Designing a minibinder for an abasic site processing protein

A tryptophan sits in a loop of this abasic site processing protein from Gammaproteobacteria, offering its broad ring to a binder amid leucines and lysines. Here a 65-residue minibinder is varied against that site. Every structure and binding effect below is a computational prediction, with no experimental measurement behind it.

Target sequence: MCGRYGRTSAAEAFAKVIDAMVSPKLDDTPGYNRPPGTFQAVGLVRPDTGETTIGPAWWGFIPNWASDDKLSPINARSETAADKKLFARAFARQRCLIALDYWIEWQRGEGGKQPYAIRPAGGHPFFLAGIWSKAAKLPEDHAAAGHVTFAILTGQPNPDIAHIHNRQPQVLTAKAARAWIDPDGEHLDDILTDGQHTNYESWPIAKRAGKSSKNDKGVLTA

Starting binder: SGYTVPEFLALAKKTDGKIDKYEGQYMKIMLDVDVKDFKILMKNKGFQKVIKHLYPEFYEEEMAQ

A model of the two together, with the target as the first chain:
């Protein structure tokens, strides 16, 4: 399950790739250990204007009909999301991109859990496939109320990182990312296989990464 | 394994008049149910009553289809 990632590159680096405008509401402070239940930089095509934007979205998918956050999954399995009642409409009509520099996974072993940072070889900024819903029915005192909320799509891991964890977020190249958020997009399952052709690199990081309050660059050291 | 359609229908009947006490169980249904099973469940008036009570906007969208 992808439950932590870093975005340290400025939102503009991602905006150029998808011809997006960066929302003035986005907090563009670098973050090395970004947890669920927070606002993160997400790219989408706005239904009301047709504009592509990178703006704040709450990590934890809250359906538009939900009056609380008890239903707030952070991931959706790409193998079944199109068929699950919770995700089917968002999969078809409300797709998004998560902007990041790397994600973090925990490898279980005899000595406990070892966190690893993972990214495409070469270390460039990239996107994950996601789906979104506006949390229209949440009480006004909930931080996500009225905001876009999202889940990251996951699948089988690429062989070069399968030894770390049995799931992987769906990585998209620039072309696949633009196709994924296109409102008229077709062959969505084919688009989601794009990351299978990417080579990945990984390195062990400090166990303090387990504490989401640790968000400085020291998280990346072994 | 997840819930079956008969198990969901039995829950709807059991919780008539006290739906709010079982909201957490209905949340698990919403997380797991596929579109095909949900269509079957929405043909049952007891289940419709639950969804209308807990998720009225969602209910209205489904009934308009």
């Amino acid at each position: 399950m992808c439950g932590r990632y870093g975005r340290t590159s400025a939102a503009e680096a991602f905006a150029k790739v998808i011809d997006a405008m960066v929302s003035p509401k986005l907090d563009d402070t670098p973050g090395y250990n970004r947890p669920p239940g927070t606002f993160q930089a997400v790219g989408l095509v706005r239904p009301d204007t047709g504009e592509t934007t990178i703006g704040p979205a709450w990590w934890g998918f809250i359906p538009n009909w939900a009056s609380d956050d008890k239903l707030s999954p952070i991931n959706a399995r790409s193998e079944t999301a199109a068929d699950k009642k919770l995700f089917a409409r968002a999969f078809a009509r409300q797709r998004c991109l998560i902007a990041l520099d790397y994600w973090i996974e925990w490898q279980r072993g005899e000595g406990g859990k070892q966190p690893y940072a993972i990214r495409p070889a070469g270390g460039h900024p990239f996107f994950l496939a996601g789906i979104w819903s506006k949390a229209a029915k949440l009480p006004e005192d909930h931080a996500a109320a009225g905001h876009v909320t999202f889940a990251i799509l996951t699948g089988q891991p690429n062989p070069d990182i399968a030894h770390i964890h049995n799931r992987q977020p769906q990585v998209l190249t620039a072309k696949a990312a633009r196709a994924w958020i296109d409102p008229d997009g077709e062959h969505l399952d084919d688009i989601l296989t794009d990351g299978q052709h990417t080579n990945y690199e990984s390195w062990p990081i400090a166990k303090r990464a387990g504490k989401s309050s640790k968000n400085d660059k020291g998280v990346l050291t072994a | 394994s997840g819930y079956t359609v008969p198990e969901f229908l039995a829950l709807a009947k059991k919780t008539d008049g006290k739906i709010d006490k079982y909201e957490g169980q209905y949340m698990k249904i919403m997380l797991d149910v596929d579109v095909k099973d949900f269509k079957i469940l929405m043909k049952n008036k007891g289940f419709q009553k639950v969804i209308k009570h807990l998720y009225p906007e969602f209910y209205e969208e489904e009934m308009a289809q």

Initially, the binder's Met30, Tyr55 and Phe58 rest against the target's Trp65, while binder residues 32, 33 and 35 make backbone hydrogen bonds to the target's Asp83–Lys85 stretch. Throughout, named residues numbered 64 or higher belong to the target, and the rest to the binder. Each variant is built on the current lead, the best design so far, and compared with it.

1. Problem: What do M30V/D32Q, both in helix 2, do to the starting design? Solution: Computed binding goes down. In the start, Met30 lies against the target's Trp65 and Asp32 makes a backbone hydrogen bond to Lys84. Valine may be too short to reach the ring, but the variant has no reliable pose, and neither replacement can be singled out.

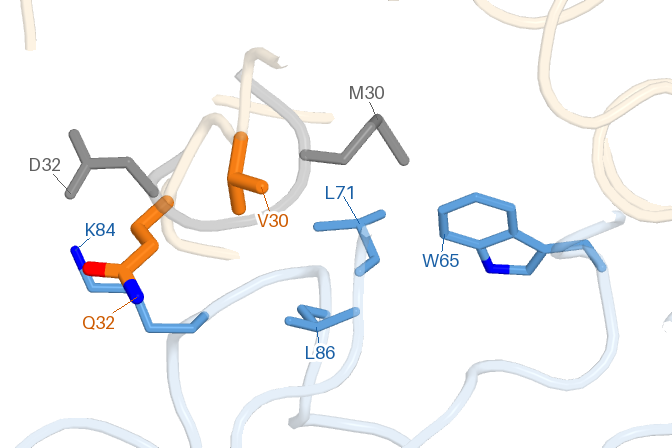
M30V/D32Q laid onto the earlier pose, with old side chains gray, new ones orange, and target residues Trp65, Leu71, Lys84 and Leu86 blue. Here and below, any dashes link polar atoms that lie close in one sampled model; some don't hold up in repeat predictions, and the text doesn't count them.

2. Problem: Does reversing a charge in helix 5 with E57K matter? Solution: The ranking is about level, so the start remains the current lead. Lysine keeps glutamate's contact with the target's Lys137 and adds one with Ser67. Charge at this position apparently counts for little.

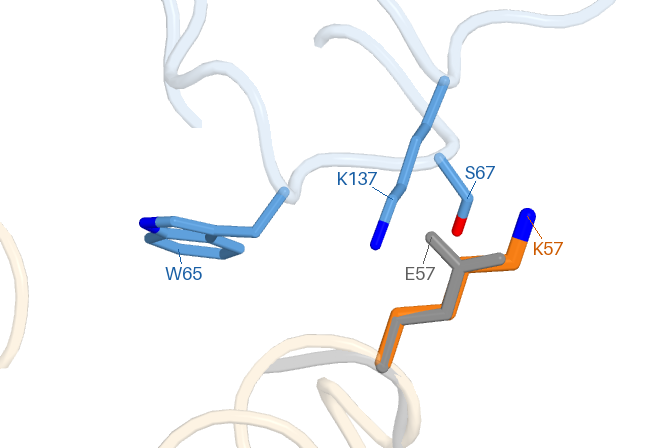
E57K near target Trp65, Ser67 and Lys137, with the old binder laid onto the new pose.

3. Problem: How does E23N in helix 2 fare? Solution: Computed binding holds roughly steady, and the replacement is not kept. Glu23 forms a salt bridge with the target's Lys70 but also sits near the negatively charged Asp68. Asparagine only grazes Lys70, so the lost attraction and the relieved repulsion may cancel.

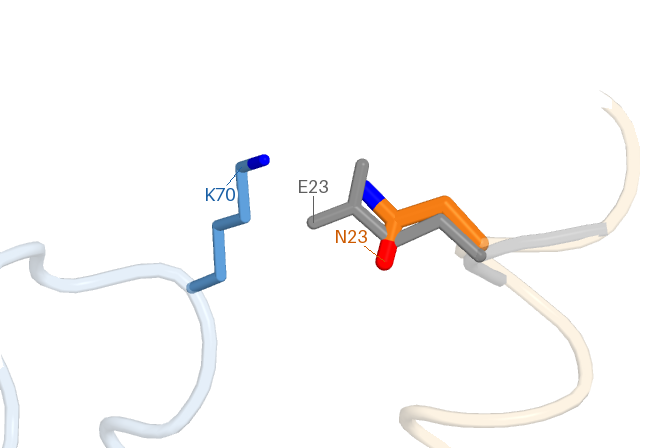
E23N beside target Lys70, with the old binder laid onto the new pose.

4. Problem: What follows from V33D, in the loop after helix 2? Solution: The variant ranks lower. Val33 hydrogen-bonds to the target's Lys85, backbone to backbone, whereas the aspartate variant cannot be placed with confidence. A nonpolar side chain may help hold the loop in shape for that bond.

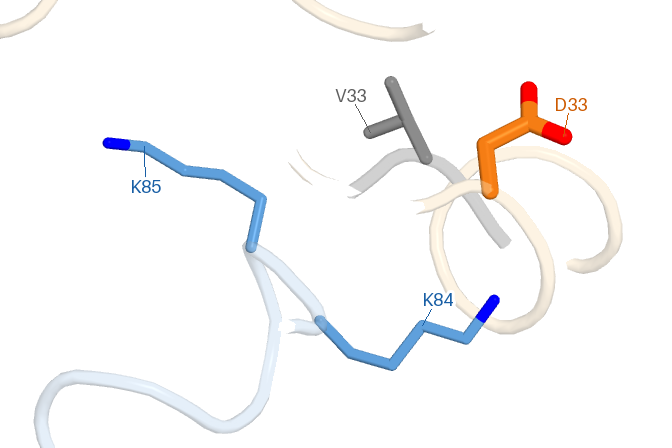
V33D with target Lys84 and Lys85.

5. Problem: What happens when E57A trims a side chain in helix 5? Solution: Computed binding goes up, making this the current lead. Alanine still touches the target's Lys137 and now meets Trp65, while the binder's Tyr55 gains contact with Leu71. A methyl group plausibly settles beside the ring more easily than the long, charged glutamate or lysine.

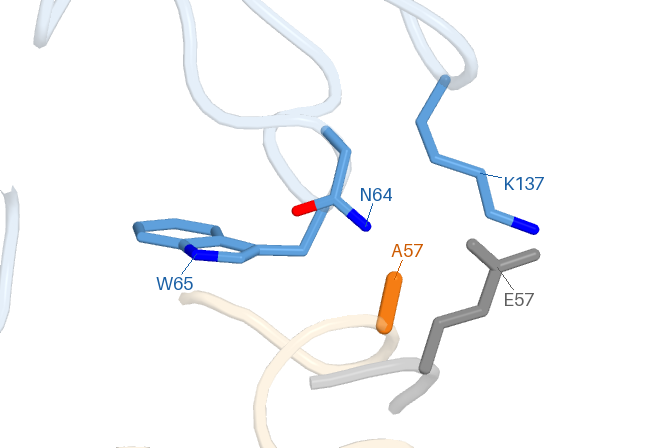
E57A among target Asn64, Trp65 and Lys137.

6. Problem: What if Y55M/F58E replaces two aromatics, in a loop and helix 5? Solution: The pair is expected to reduce affinity sharply. Both positions still touch the target's Trp65, but Met55 lacks tyrosine's contact with Leu71. Glu58 trades packing against Lys85 for salt bridges to Lys85 and Arg89. The binder shifts, gaining some contacts while Glu23 loses its salt bridge and Met27 leaves Lys70 and Leu71. New charge pairs seem a poor exchange for the original fit.

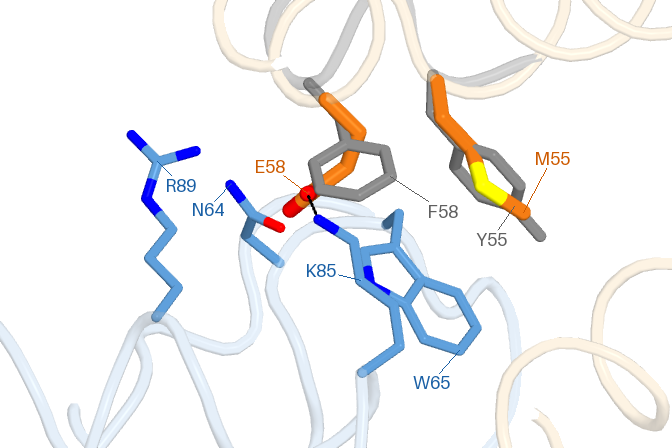
Y55M/F58E near target Trp65, Lys85 and Arg89, with the old binder laid onto the new pose.

7. Problem: How does L31E/V33I, spanning helix 2 and the next loop, compare? Solution: It ranks far lower, with no trustworthy pose. In the current lead, Leu31 nestles against the target's Leu71 and Pro73, and Val33 bonds to the Lys85 backbone. Burying a charge on that nonpolar patch is probably costly, although the isoleucine may contribute too.

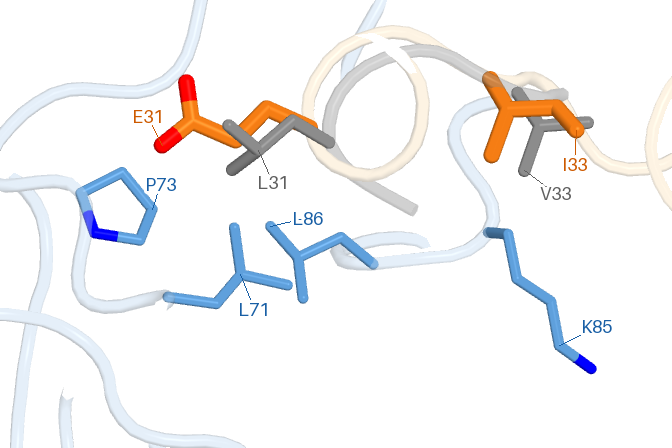
L31E/V33I with target Leu71, Pro73, Lys85 and Leu86.

8. Problem: What is the effect of F58T in helix 5? Solution: Computed binding falls. Phenylalanine reaches both Trp65 and Lys85 on the target, while threonine touches only Trp65. The small, polar side chain likely offers the ring too little hydrophobic surface.

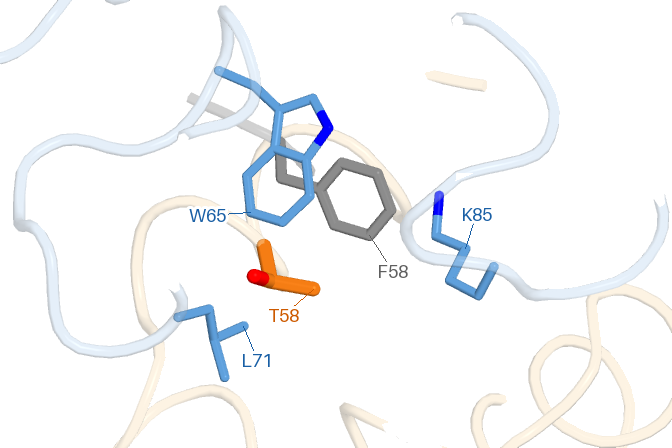
F58T with target Trp65, Leu71 and Lys85.

9. Problem: How does helix 2 respond to M30E? Solution: Predicted affinity drops steeply. Met30 lies across the target's Trp65 and Leu71, and with glutamate the binder's placement becomes uncertain. A carboxylate there would presumably have to shed its water with no polar partner to compensate.

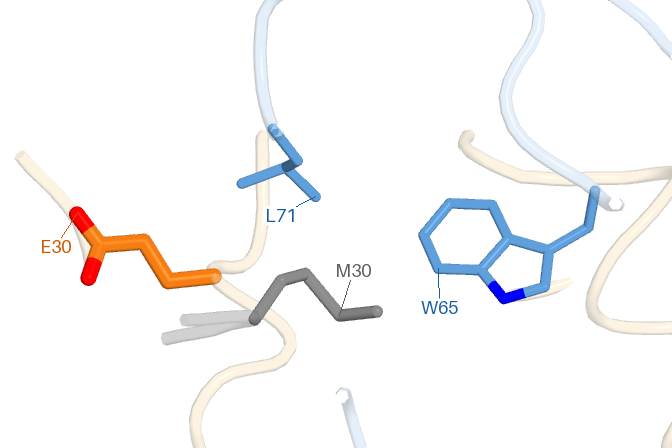
M30E beside target Trp65 and Leu71.

10. Problem: Where does D34Y/V35I, at the entrance to helix 3, rank? Solution: Far below the current lead. Asp34 only brushes the target's Asp83, Lys84 and Lys85, and Val35 bonds to the Asp83 backbone. The variant yields no dependable pose, so its contacts cannot explain the loss or divide it between the replacements.

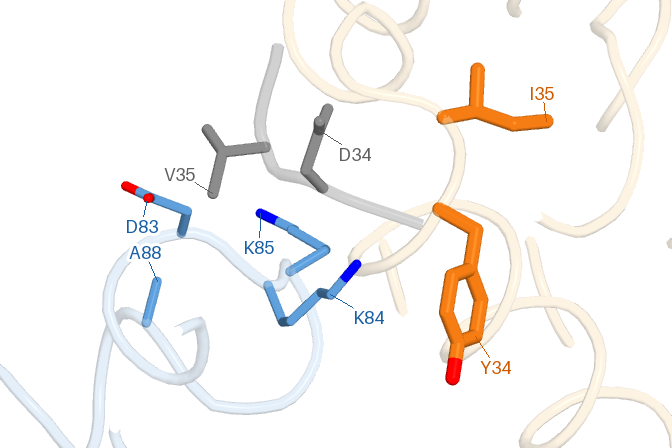
D34Y/V35I laid onto the earlier pose, near target Asp83, Lys84, Lys85 and Ala88.

11. Problem: What about V33Q, a polar but uncharged replacement in the loop? Solution: Computed binding goes down a long way. No convincing pose emerges, leaving the backbone bond to the target's Lys85 in doubt. Since aspartate also ranks lower here, losing the compact, nonpolar valine is a likelier cause than charge alone.

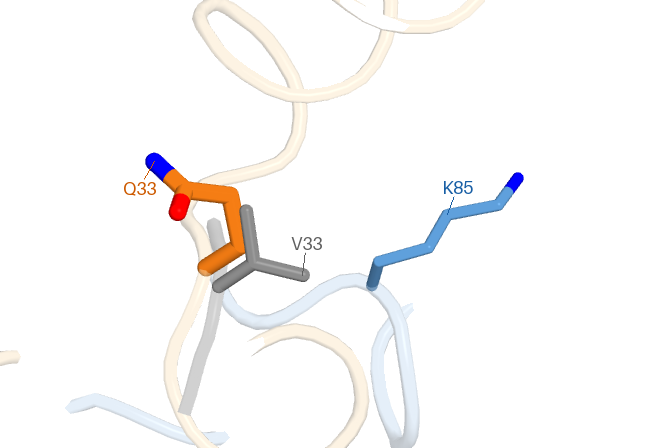
V33Q next to target Lys85.

12. Problem: What does exchanging a ring for a branched chain with F58L do? Solution: The variant ranks far higher and becomes the current lead, with E57A retained. Leucine stays against the target's Trp65 and gives up phenylalanine's contact with Lys85, so contacts alone do not explain the gain. It may fit better than the rigid ring while supplying more nonpolar surface than threonine.

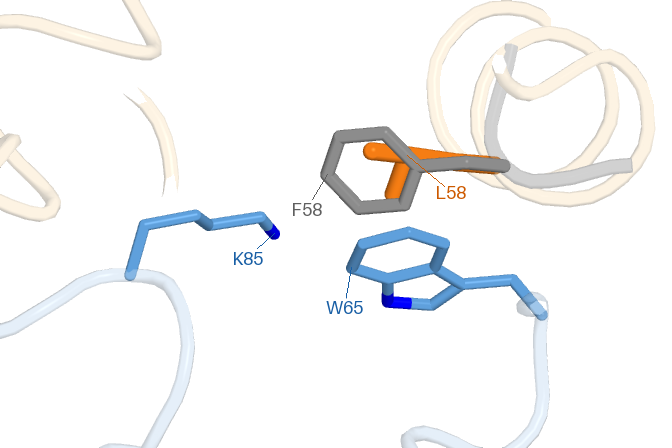
F58L with target Trp65 and Lys85.

13. Problem: What comes of enlarging a helix 2 side chain with M30W? Solution: Computed binding falls heavily. Methionine touches both Trp65 and Leu71 on the target, but tryptophan keeps only Leu71. The binder's Tyr55 picks up Ala66, yet Leu31 loses Leu71 and Asp32 loses a salt bridge with Lys84. The bulky ring appears to disturb its neighbors.

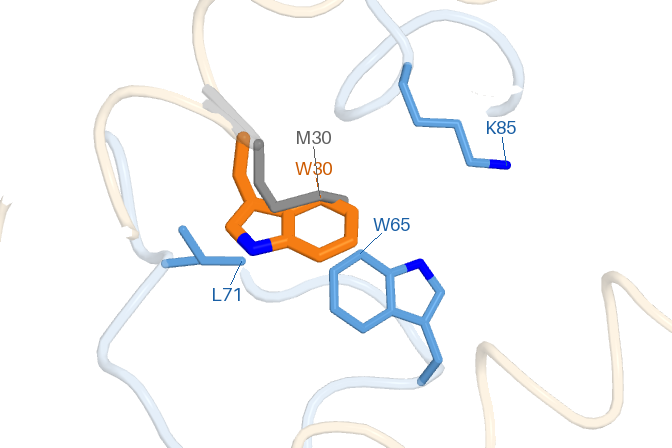
M30W with target Trp65, Leu71 and Lys85.

14. Problem: How do F8I/M27I, in helices 1 and 2, perform together? Solution: They are expected to enhance affinity, and both join the current lead. Met27 by now leans only on the target's Lys70, whereas Ile27 also reaches Leu71. That added nonpolar packing may help. Position 8 has no steady target contact before or after, but an indirect effect cannot be excluded.

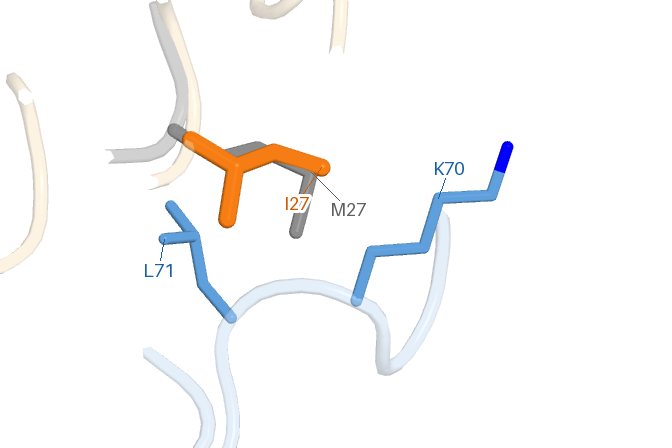
M27I beside target Lys70 and Leu71.

15. Problem: What does V35I in helix 3 do on its own? Solution: The ranking hardly moves, and valine stays. Isoleucine preserves the backbone bond to the target's Asp83 and adds packing against Asp83 and Ala88, to no evident benefit. This casts suspicion on D34Y in variant 10, though that variant comes from an earlier lead.

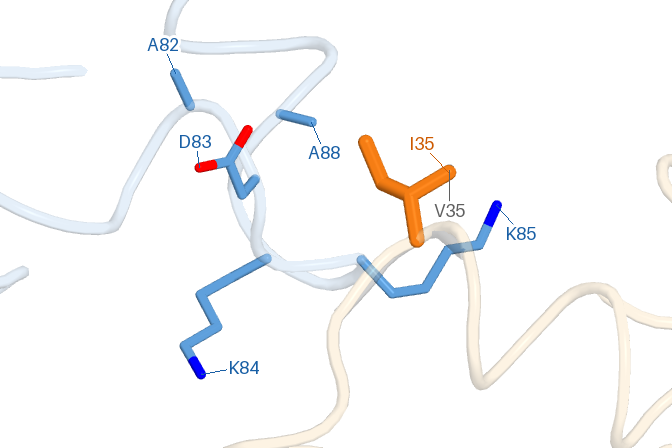
V35I with target Ala82 through Lys85 and Ala88.

16. Problem: What is the result of M30L/F38E, in helices 2 and 3? Solution: Computed binding declines. Leu30 retains methionine's contact with the target's Leu71 but misses Trp65. Glu38 touches Lys85 as phenylalanine does, without gaining a salt bridge. The shorter reach at 30, the lost ring at 38, or both could be responsible.

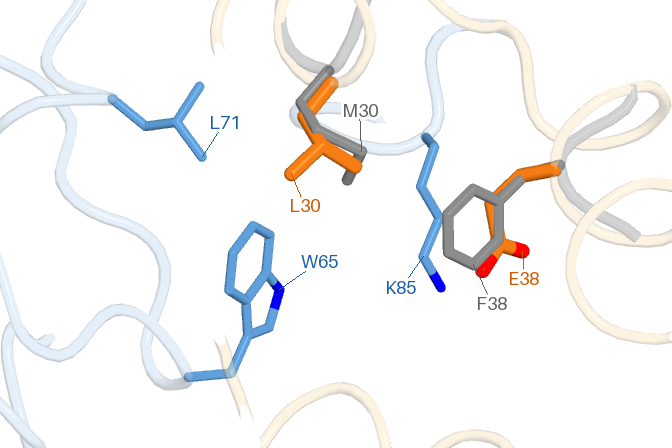
M30L/F38E with target Trp65, Leu71 and Lys85.

17. Problem: How does M30W/V35R, in the same two helices, turn out? Solution: It ranks much lower. Trp30 keeps the target's Trp65 and Leu71 this time and adds Lys85, while Arg35 retains the Asp83 backbone bond and rests against Asp83 and Ala88. These contacts do not account for the drop. Crowding at 30 is plausible given variant 13, but arginine is not tested alone.

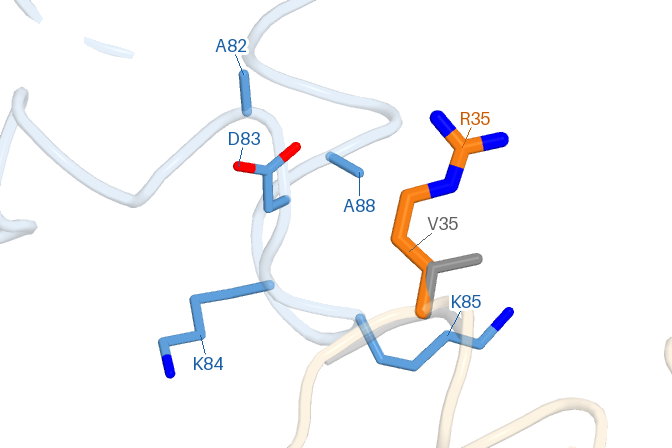
V35R with target Ala82 through Lys85 and Ala88.

18. Problem: Does shortening a helix 5 side chain with L58V make a difference? Solution: It is expected to reduce affinity, so leucine stays. Both residues touch the target's Trp65. Valine, like threonine, is short and branches next to the backbone, so it may cover the ring less fully and suit the helix less well.

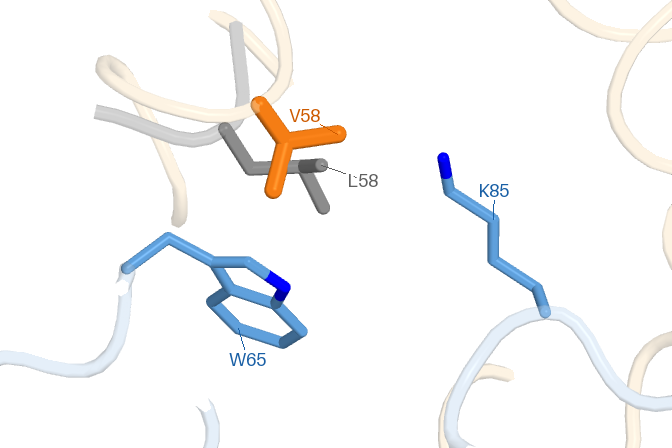
L58V with target Trp65 and Lys85.

The best design overall is variant 14, carrying F8I/M27I/E57A/F58L. It ranks far higher than the start, and its interface is predicted with confidence.

Final binder: SGYTVPEILALAKKTDGKIDKYEGQYIKIMLDVDVKDFKILMKNKGFQKVIKHLYPALYEEEMAQ

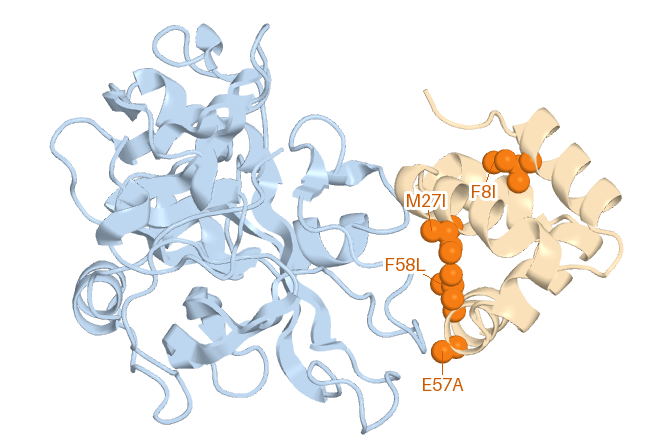
The whole final complex, with the target pale blue, the binder pale orange, and side chains that differ from the start as orange spheres.

The predictions favor a closely fitted nonpolar surface over the target's Trp65 and Leu71. On the binder, that means flexible methionine at 30, small alanine at 57 and leucine at 58, supported by Ile27, Leu31 and Tyr55. Shape appears to matter as much as hydrophobicity, since leucine at 58 outranks both the larger phenylalanine and the smaller valine.

Along the target's Asp83–Lys85 stretch, the favored design keeps backbone hydrogen bonds from Asp32, Val33 and Val35, with isoleucine tolerated at 35 and Phe38 resting against Lys85. The binder's Glu23, Asp32 and Glu62 pair with the target's Lys70, Lys84 and Lys85 respectively, although Glu23 looks replaceable. The predictions argue against glutamate or tryptophan at 30, polar residues at 33 and short side chains at 58. Acids at 31, 38 and 58 also look unfavorable, though that evidence comes only from paired replacements.